User: Which surface does this nanobody cover on its target, a TraR/DksA family transcriptional regulator from Hydrogenimonas?

Target: MAEMDLEYYKKRLLEEKERILKSMEAISDEMAVISAEDEIDDIEDMAELKIDNDRDKEVLRILVQQLKDVNDALRKIETGQYGIDEKTGEPIPEERLRANPAARSAVA

Starting nanobody: EVQLVESGGGQVETGGSLRLSCQASGSTSDILLRAWFRQRPGKEREFVATITNGNGYTTYGSSVKGRFTISRDNAKSTVYLQMNSLKPEDTAVYYCYAVDVFGSSWGQGTQVTVSS

Predicted complex (target, then binder):
């Protein structure tokens, strides 16, 4: 991946992270408290302990998974591993990364 | 603000099929996911299915997995719930639900009645 392309994907990932955190903040007071945590592991722990209704638990689980995918992709940019299928080690097609910068695999 | 309108509800026999639609309007580009919930008689509202707006990842409630399929048409800002092999236990009001950067929104609901 060219270095300019990495900055493009980094920007897109940071924008998506902000969108996810803002959504959590806006949904309820409990999600807003959870969204203020710095660490994804703390977010997961609080979600399991503090949310007890079916709607919020299912929604939060999905948003937290998306947040984890975004954070993992950002870490891969920092470590030089971005764009590599997690299981096979093969390159993820750039077409797929343009559609979903947080993609983990070369195929769906 | 996002507004959601469900359609496609009705009455069907056991084993039959229905397709629900949820059309979004307003600030639809800010939607992160849409979901279907249902409220069966005398029960609390329960999760049915969700689809994420970006990568189209889907998740299903255990009681509907394998029978229901959620899908989307982003050009029409519409999400669908294809319901196959319907059972009397699927009788409920089905609600469309959306999450966006401003919070969440519910539709008015559409009644699905599955007769024996």
């Amino acid at each position: 991946m060219a270095e300019m392309d990495l900055e493009y994907y980094k920007k897109r990932l940071l924008e998506e992270k902000e969108r996810i955190l803002k959504s959590m903040e806006a949904i309820s007071d409990e999600m807003a408290v959870i969204s203020a945590e710095d660490e994804i592991d703390d977010i997961e722990d609080m979600a399991e302990l503090k949310i007890d209704n079916d709607r919020d638990k299912e929604v939060l689980r999905i948003l937290v998974q998306q947040l984890k995918d975004v954070n993992d992709a950002l870490r891969k940019i920092e470590t030089g591993q971005y764009g590599i299928d997690e299981k096979t080690g093969e390159p993820i097609p750039e077409e797929r990364l343009r559609a979903n910068p947080a993609a983990r695999s070369a195929v769906a | 603000e996002v507004q959601l309108v469900e359609s496609g509800g009705g009455q069907v026999e056991t084993g039959g099929s229905l397709r629900l639609s949820c059309q979004a309007s307003g600030s639809t580009s800010d939607i992160l996911l849409r979901a279907w919930f249902r409220q069966r008689p005398g029960k609390e509202r329960e999760f049915v299915a969700t689809i994420t707006n970006g990568n189209g990842y889907t998740t299903y409630g255990s009681s509907v997995k394998g029978r229901f399929t959620i899908s989307r048409d982003n050009a029409k800002s519409t999400v669908y719930l294809q319901m196959n092999s319907l059972k009397p236990e699927d009788t409920a009001v089905y609600y469309c639900y959306a999450v966006d950067v401003f919070g969440s929104s519910w539709g008015q609901g559409t009644q699905v009645t599955v007769s024996s």

Advisor: It covers two mostly helical stretches of the target, roughly R19 to I27 and R55 to Q66, and reaches a loop at N100. Numbering is sequential along each chain, without an antibody scheme. All structures and binding effects here are computed, not measured.

User: Say what the binder edit V99Q, in CDR3, does to the interaction.

Advisor: It is predicted to loosen it greatly. Valine rests against the target's I27 and V59, whereas the glutamine variant cannot be placed reliably. A longer, polar side chain probably suits this hydrophobic patch poorly.

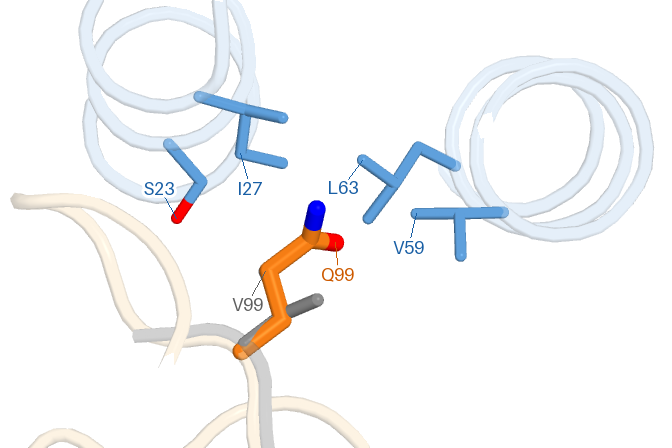
V99Q laid onto the earlier design's pose near S23, I27, V59 and L63, with the old side chain gray, the new one orange and target residues blue. Dashes in these pictures mark polar contacts in a single prediction; a bond that most other predictions lack is treated as absent in the text.

User: Summarise the binding consequence of G103T, also in CDR3.

Advisor: Greatly reduced binding is predicted. Glycine only grazes the target's A26 and I27, and with threonine no dependable arrangement emerges. There may be little room here, or the loop may need glycine's backbone freedom.

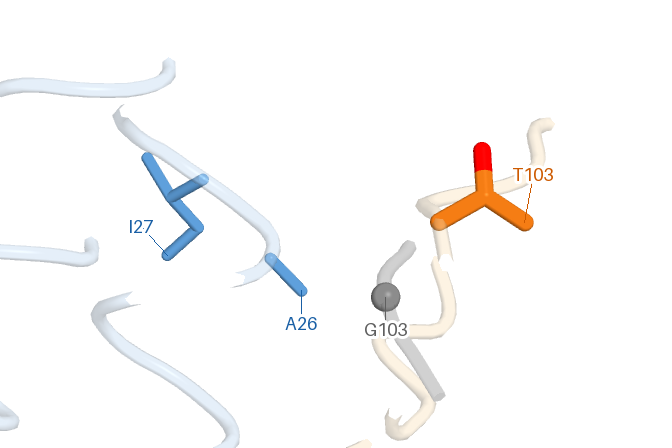
G103T beside target A26 and I27.

User: Should T52S, in CDR2, bind worse than the working design?

Advisor: No, it is predicted to bind better, and the edit is kept. Threonine brushes the target's I62 and Q66, while serine settles against Q66. Binder L32 gains a backbone hydrogen bond to Q66 and binder L33 gains contact with V59 and L63, although binder N55 loses its packing against N100. Removing a methyl group may let the loops sit closer to the helix.

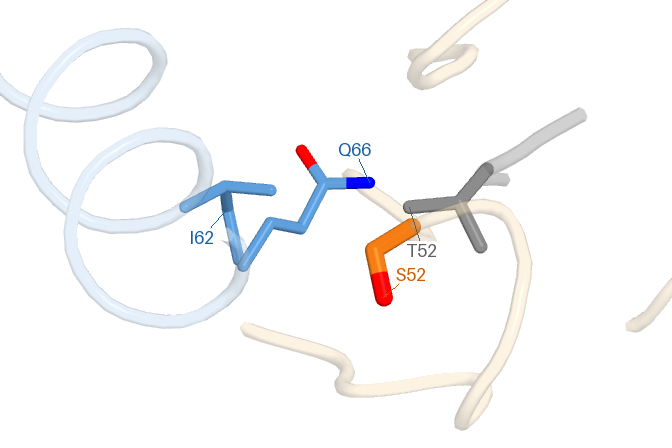
T52S beside target I62 and Q66.

User: Would D100E, in CDR3, likely compromise the binder's hold?

Advisor: Yes, severely, according to the prediction. In the working design D100 hydrogen-bonds to the target's S23 through its backbone, and with glutamate the binder's placement becomes uncertain. The edit preserves both charge and backbone atoms, so that contact does not explain the loss.

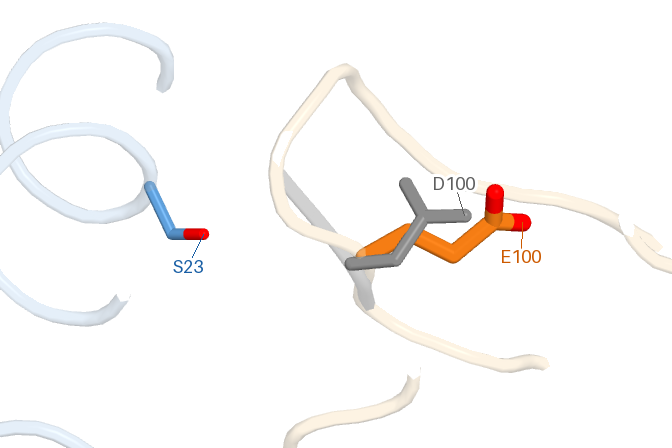
D100E beside target S23.

User: What does S104A, in CDR3, do to the interaction?

Advisor: It is predicted to tighten it, so it joins the working design. Serine skims the target's I27 and R55, while alanine makes no lasting contact. Binder Y97 also loses contact with R55, and binder V99 with V59. These changes leave the gain unexplained.

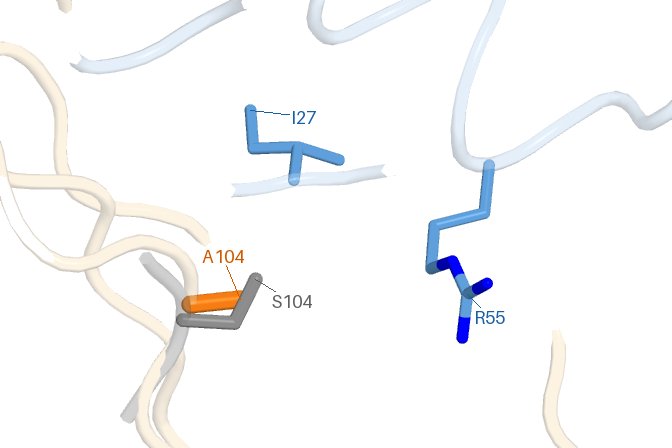
S104A near target I27 and R55.

User: Sum up the effect of G103W on binding.

Advisor: Much weaker predicted binding. Glycine's light touch on the target's A26 and I27 disappears, and tryptophan finds no consistent partner. A new hydrogen bond from binder Y57 to target R104 does not compensate. As with threonine, adding a side chain may disturb the loop.

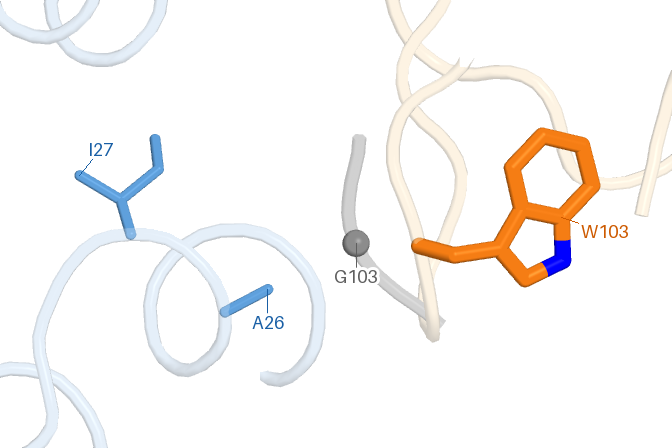
G103W near target A26 and I27.

User: Should V101E, in CDR3, bind worse than the working design?

Advisor: No, it should bind about the same in the model, and it is not adopted. Valine lies against the target's R19 and K22, while glutamate keeps only R19. An acid looks well suited to these basic neighbours, but no salt bridge appears.

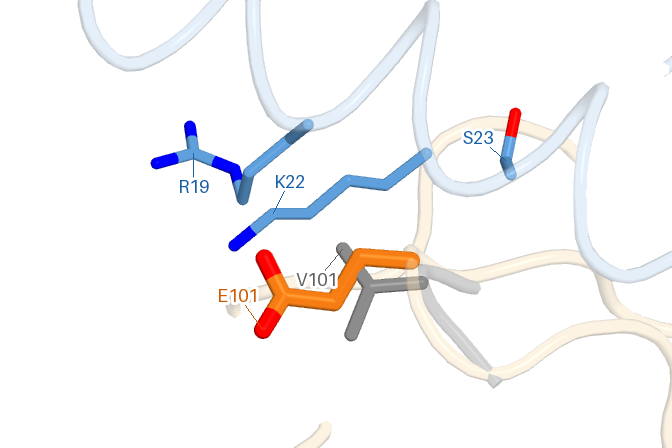
V101E beside target R19, K22 and S23.

User: Is N55S, in CDR2, likely to compromise the hold?

Advisor: Yes, a weaker hold is predicted. In the working design, asparagine hydrogen-bonds to the target's D69, N100 and the backbone of A102. Serine retains only the N100 bond, and binder L33 loses contact with V59. The shorter side chain probably cannot bridge the target's helix and loop as the amide does.

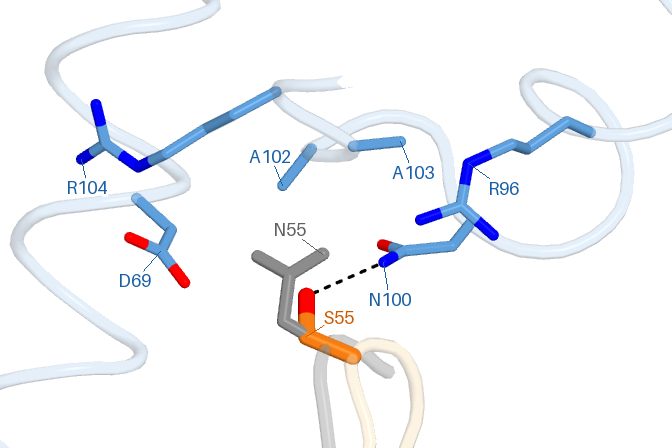
N55S among target D69, N100, A102 and R104.

User: Say what G54P, next door, does to the interaction.

Advisor: It loosens the modelled interaction. Proline presses against the target's N100, which glycine only brushes, but binder N55 loses its hydrogen bonds to N100 and the A102 backbone. The rigid ring probably reshapes the turn, trading well-aimed polar bonds for a little packing.

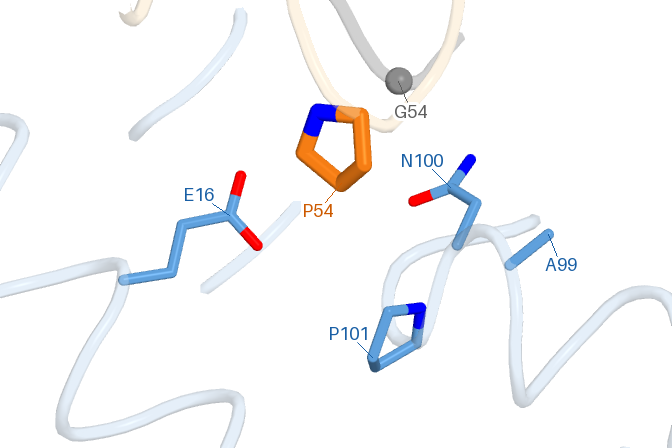
G54P near target A99, N100 and P101.

User: Summarise the consequence of L33A, in CDR1, together with V101E.

Advisor: Enhanced binding is predicted, and both edits are carried forward. Leucine lies against the target's V59, I62 and L63, whereas alanine only grazes I62 and Q66. Binder V99 gains contact with L63, and E101 touches R19 and K22 as valine does.

V101E alone changes little, which points to L33A or to the combination, since L33A is not tested separately. The smaller side chain may make room for V99 to reach the helix.

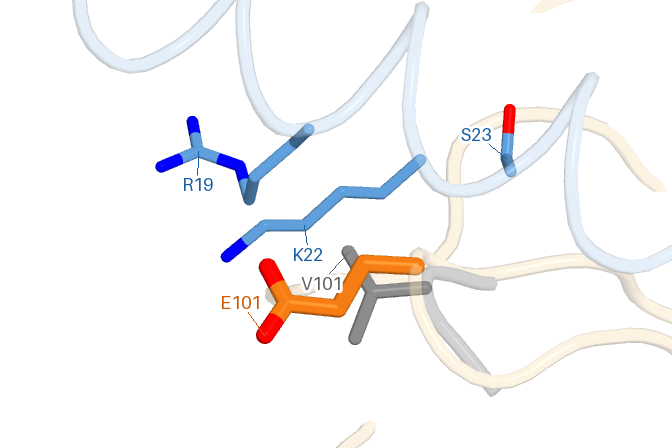
V101E beside target R19, K22 and S23.

User: Should Y57F, in CDR2, bind worse than the working design?

Advisor: Yes, worse in the prediction. Tyrosine lies along the target's I62, Q65 and D69 and hydrogen-bonds to D69. Phenylalanine still touches Q65 and D69 but loses the bond and the I62 contact. The hydroxyl appears to anchor the ring beside the target's acid.

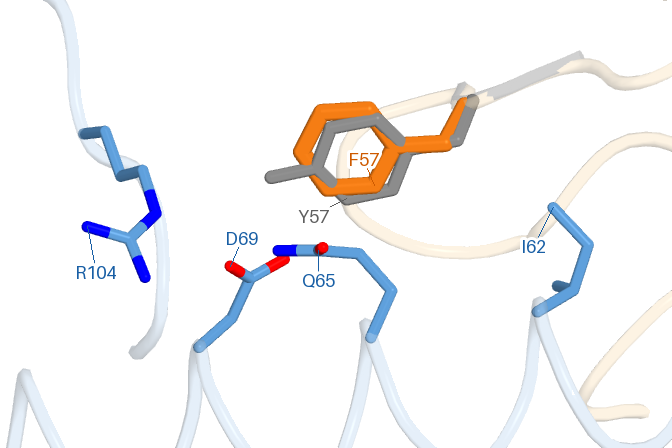
Y57F beside target I62, Q65, D69 and R104.

User: Would S52W with G103S likely compromise the hold?

Advisor: Yes, a far weaker hold is predicted. Binder S52 nestles against the target's I62 and Q66, and G103 skims A26 and I27, but the double variant has no trustworthy placement. Tryptophan may crowd the helix, and serine may disturb CDR3. Their effects cannot be separated.

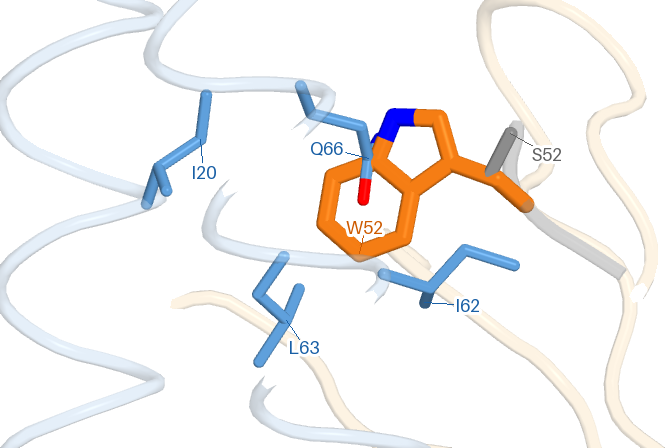
S52W laid onto the earlier design's pose near target I20, I62, L63 and Q66.

User: What does S52V do to the interaction?

Advisor: It is predicted to loosen it sharply. Valine touches the target's I62 and Q66 just as serine does, but its neighbours suffer. Binder L32 loses its L63 contact and its backbone hydrogen bond to Q66, and binder N55 loses its bond to the A102 backbone. Valine branches close to the backbone, like the original threonine, so both may hold nearby residues away from the target.

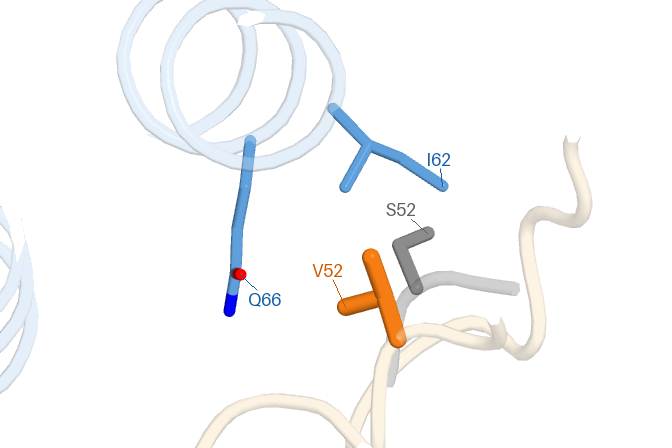
S52V beside target I62 and Q66.

User: Give the binding consequence of Y97P with V99L, both in CDR3.

Advisor: Greatly reduced binding is expected. Binder Y97 rests on the target's D56 and V59, and V99 on I27 and L63. With both changed, the model cannot settle on a complex. Proline could disrupt the strand entering CDR3, and leucine could overfill its space, but neither is isolated here.

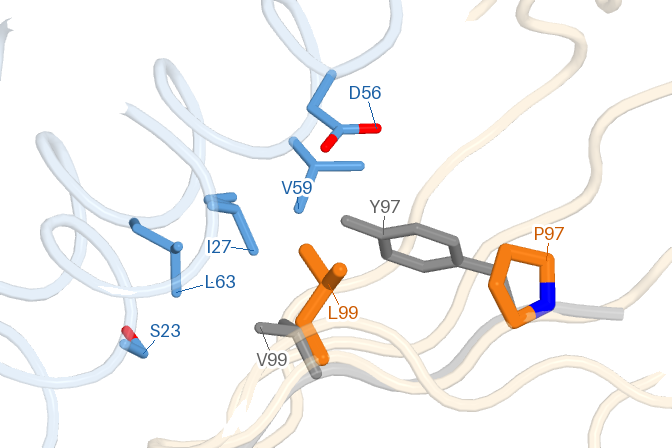
Y97P and V99L laid onto the earlier design's pose near target I27, D56, V59 and L63.

User: Should Y97T bind worse than the working design?

Advisor: Yes, it is predicted to bind far worse. Threonine keeps neither of tyrosine's contacts with the target's D56 and V59, and binder F37 also loses V59. Binder V99 picks up V59, and D100 makes a backbone hydrogen bond to S23, but these do not compensate. Threonine is probably too short to replace the ring's broad surface.

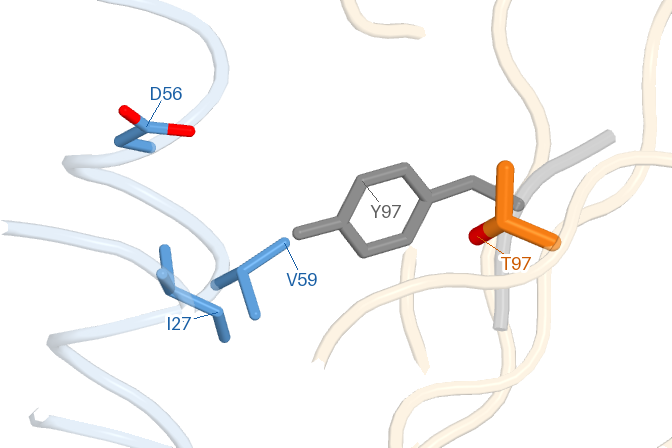
Y97T near target I27, D56 and V59.

User: Would G103W likely compromise the hold now that the working design includes L33A and V101E?

Advisor: Yes, the predicted loss is again large. Glycine still just reaches the target's A26 and I27, and this time the tryptophan variant cannot be positioned reliably. The apparent need for a small or flexible residue persists in this background.

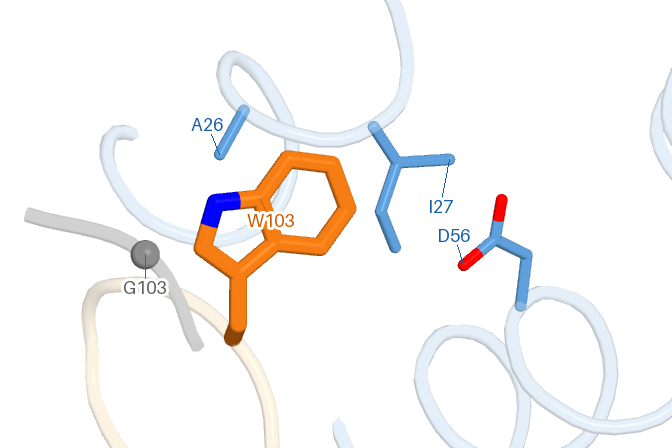
G103W near target A26, I27 and D56.

User: Say what Y97G does to the interaction.

Advisor: It greatly loosens the predicted interaction. Tyrosine's contacts with the target's D56 and V59 vanish, and binder F37 again loses V59. There are new contacts from binder D30 to R19 and V99 to V59, plus a backbone hydrogen bond from D100 to S23. As with threonine, contacts gained elsewhere seem a poor substitute for the ring.

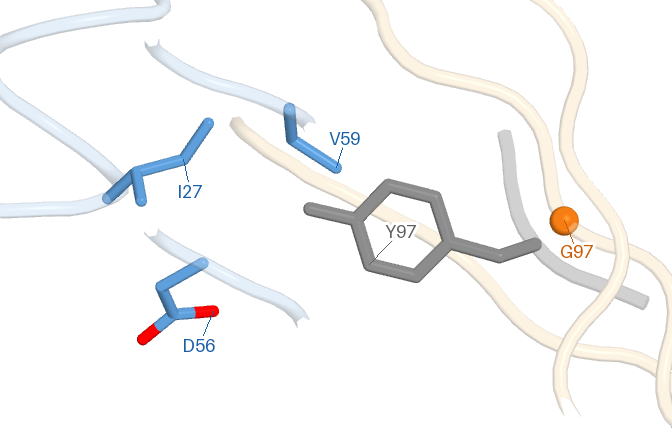
Y97G near target I27, D56 and V59.

User: Summarise the consequence of G54A with N55R.

Advisor: Much weaker binding is predicted. Alanine brushes the target's N100, as glycine does, and also Q66. Arginine forms a salt bridge with target D69 but gives up asparagine's hydrogen bonds to N100 and the A102 backbone. It also lies against the target's positively charged R104. Repulsion and lost bonds may outweigh the salt bridge, though alanine could also strain the turn.

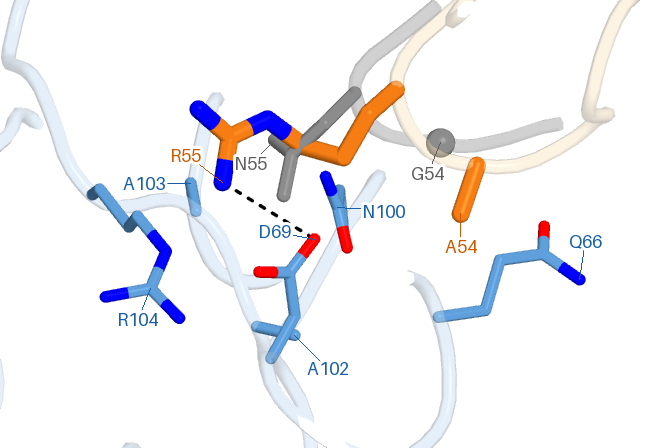
G54A and N55R among target Q66, D69, N100, A102 and R104.

User: Which design comes out best, and what does this target want from a binder?

Advisor: The best carries L33A, T52S, V101E and S104A. It is predicted to bind far better than the starting nanobody, with a confidently modelled interface.

Final design: EVQLVESGGGQVETGGSLRLSCQASGSTSDILARAWFRQRPGKEREFVATISNGNGYTTYGSSVKGRFTISRDNAKSTVYLQMNSLKPEDTAVYYCYAVDEFGASWGQGTQVTVSS

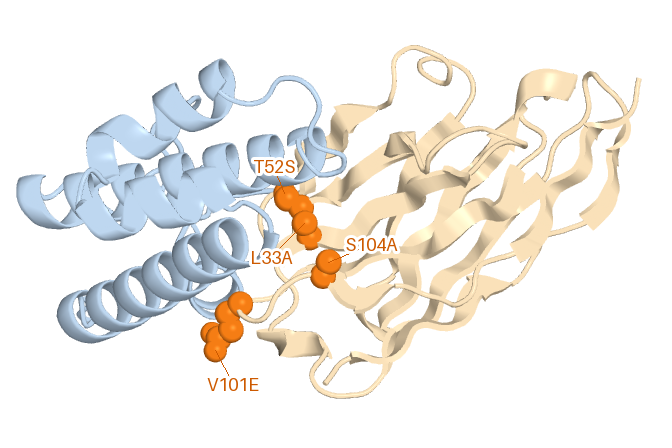
The whole final complex, with the target pale blue, the binder pale orange and side chains that differ from the start as orange spheres.

The predictions favor hydrophobic cover for the target's I20, I27, V59, I62 and L63. Binder L32 reaches I20 and L63, a compact V99 meets I27 and L63, and the ring of Y97 spans D56 and V59. Framework residues F37, F47, T50 and W106 add contacts from target R55 to I62, though none is varied here.

At the polar edge, they favor precise hydrogen bonding: binder N55 to D69, N100 and A102, the hydroxyl of Y57 to D69, and the backbone of L32 to Q66.

Elsewhere in the binder, they favor small residues: serine at 52, glycine at 54 and 103, alanine at 104, and alanine at 33 when paired with E101. Position 101 accepts valine or glutamate, while 100 does better with aspartate than glutamate.

The predictions argue against branching at 52, proline at 54, shortening N55, removing the ring at 97, glutamine at 99 and bulk at 103. More tentatively, they disfavor a positive charge beside the target's R104.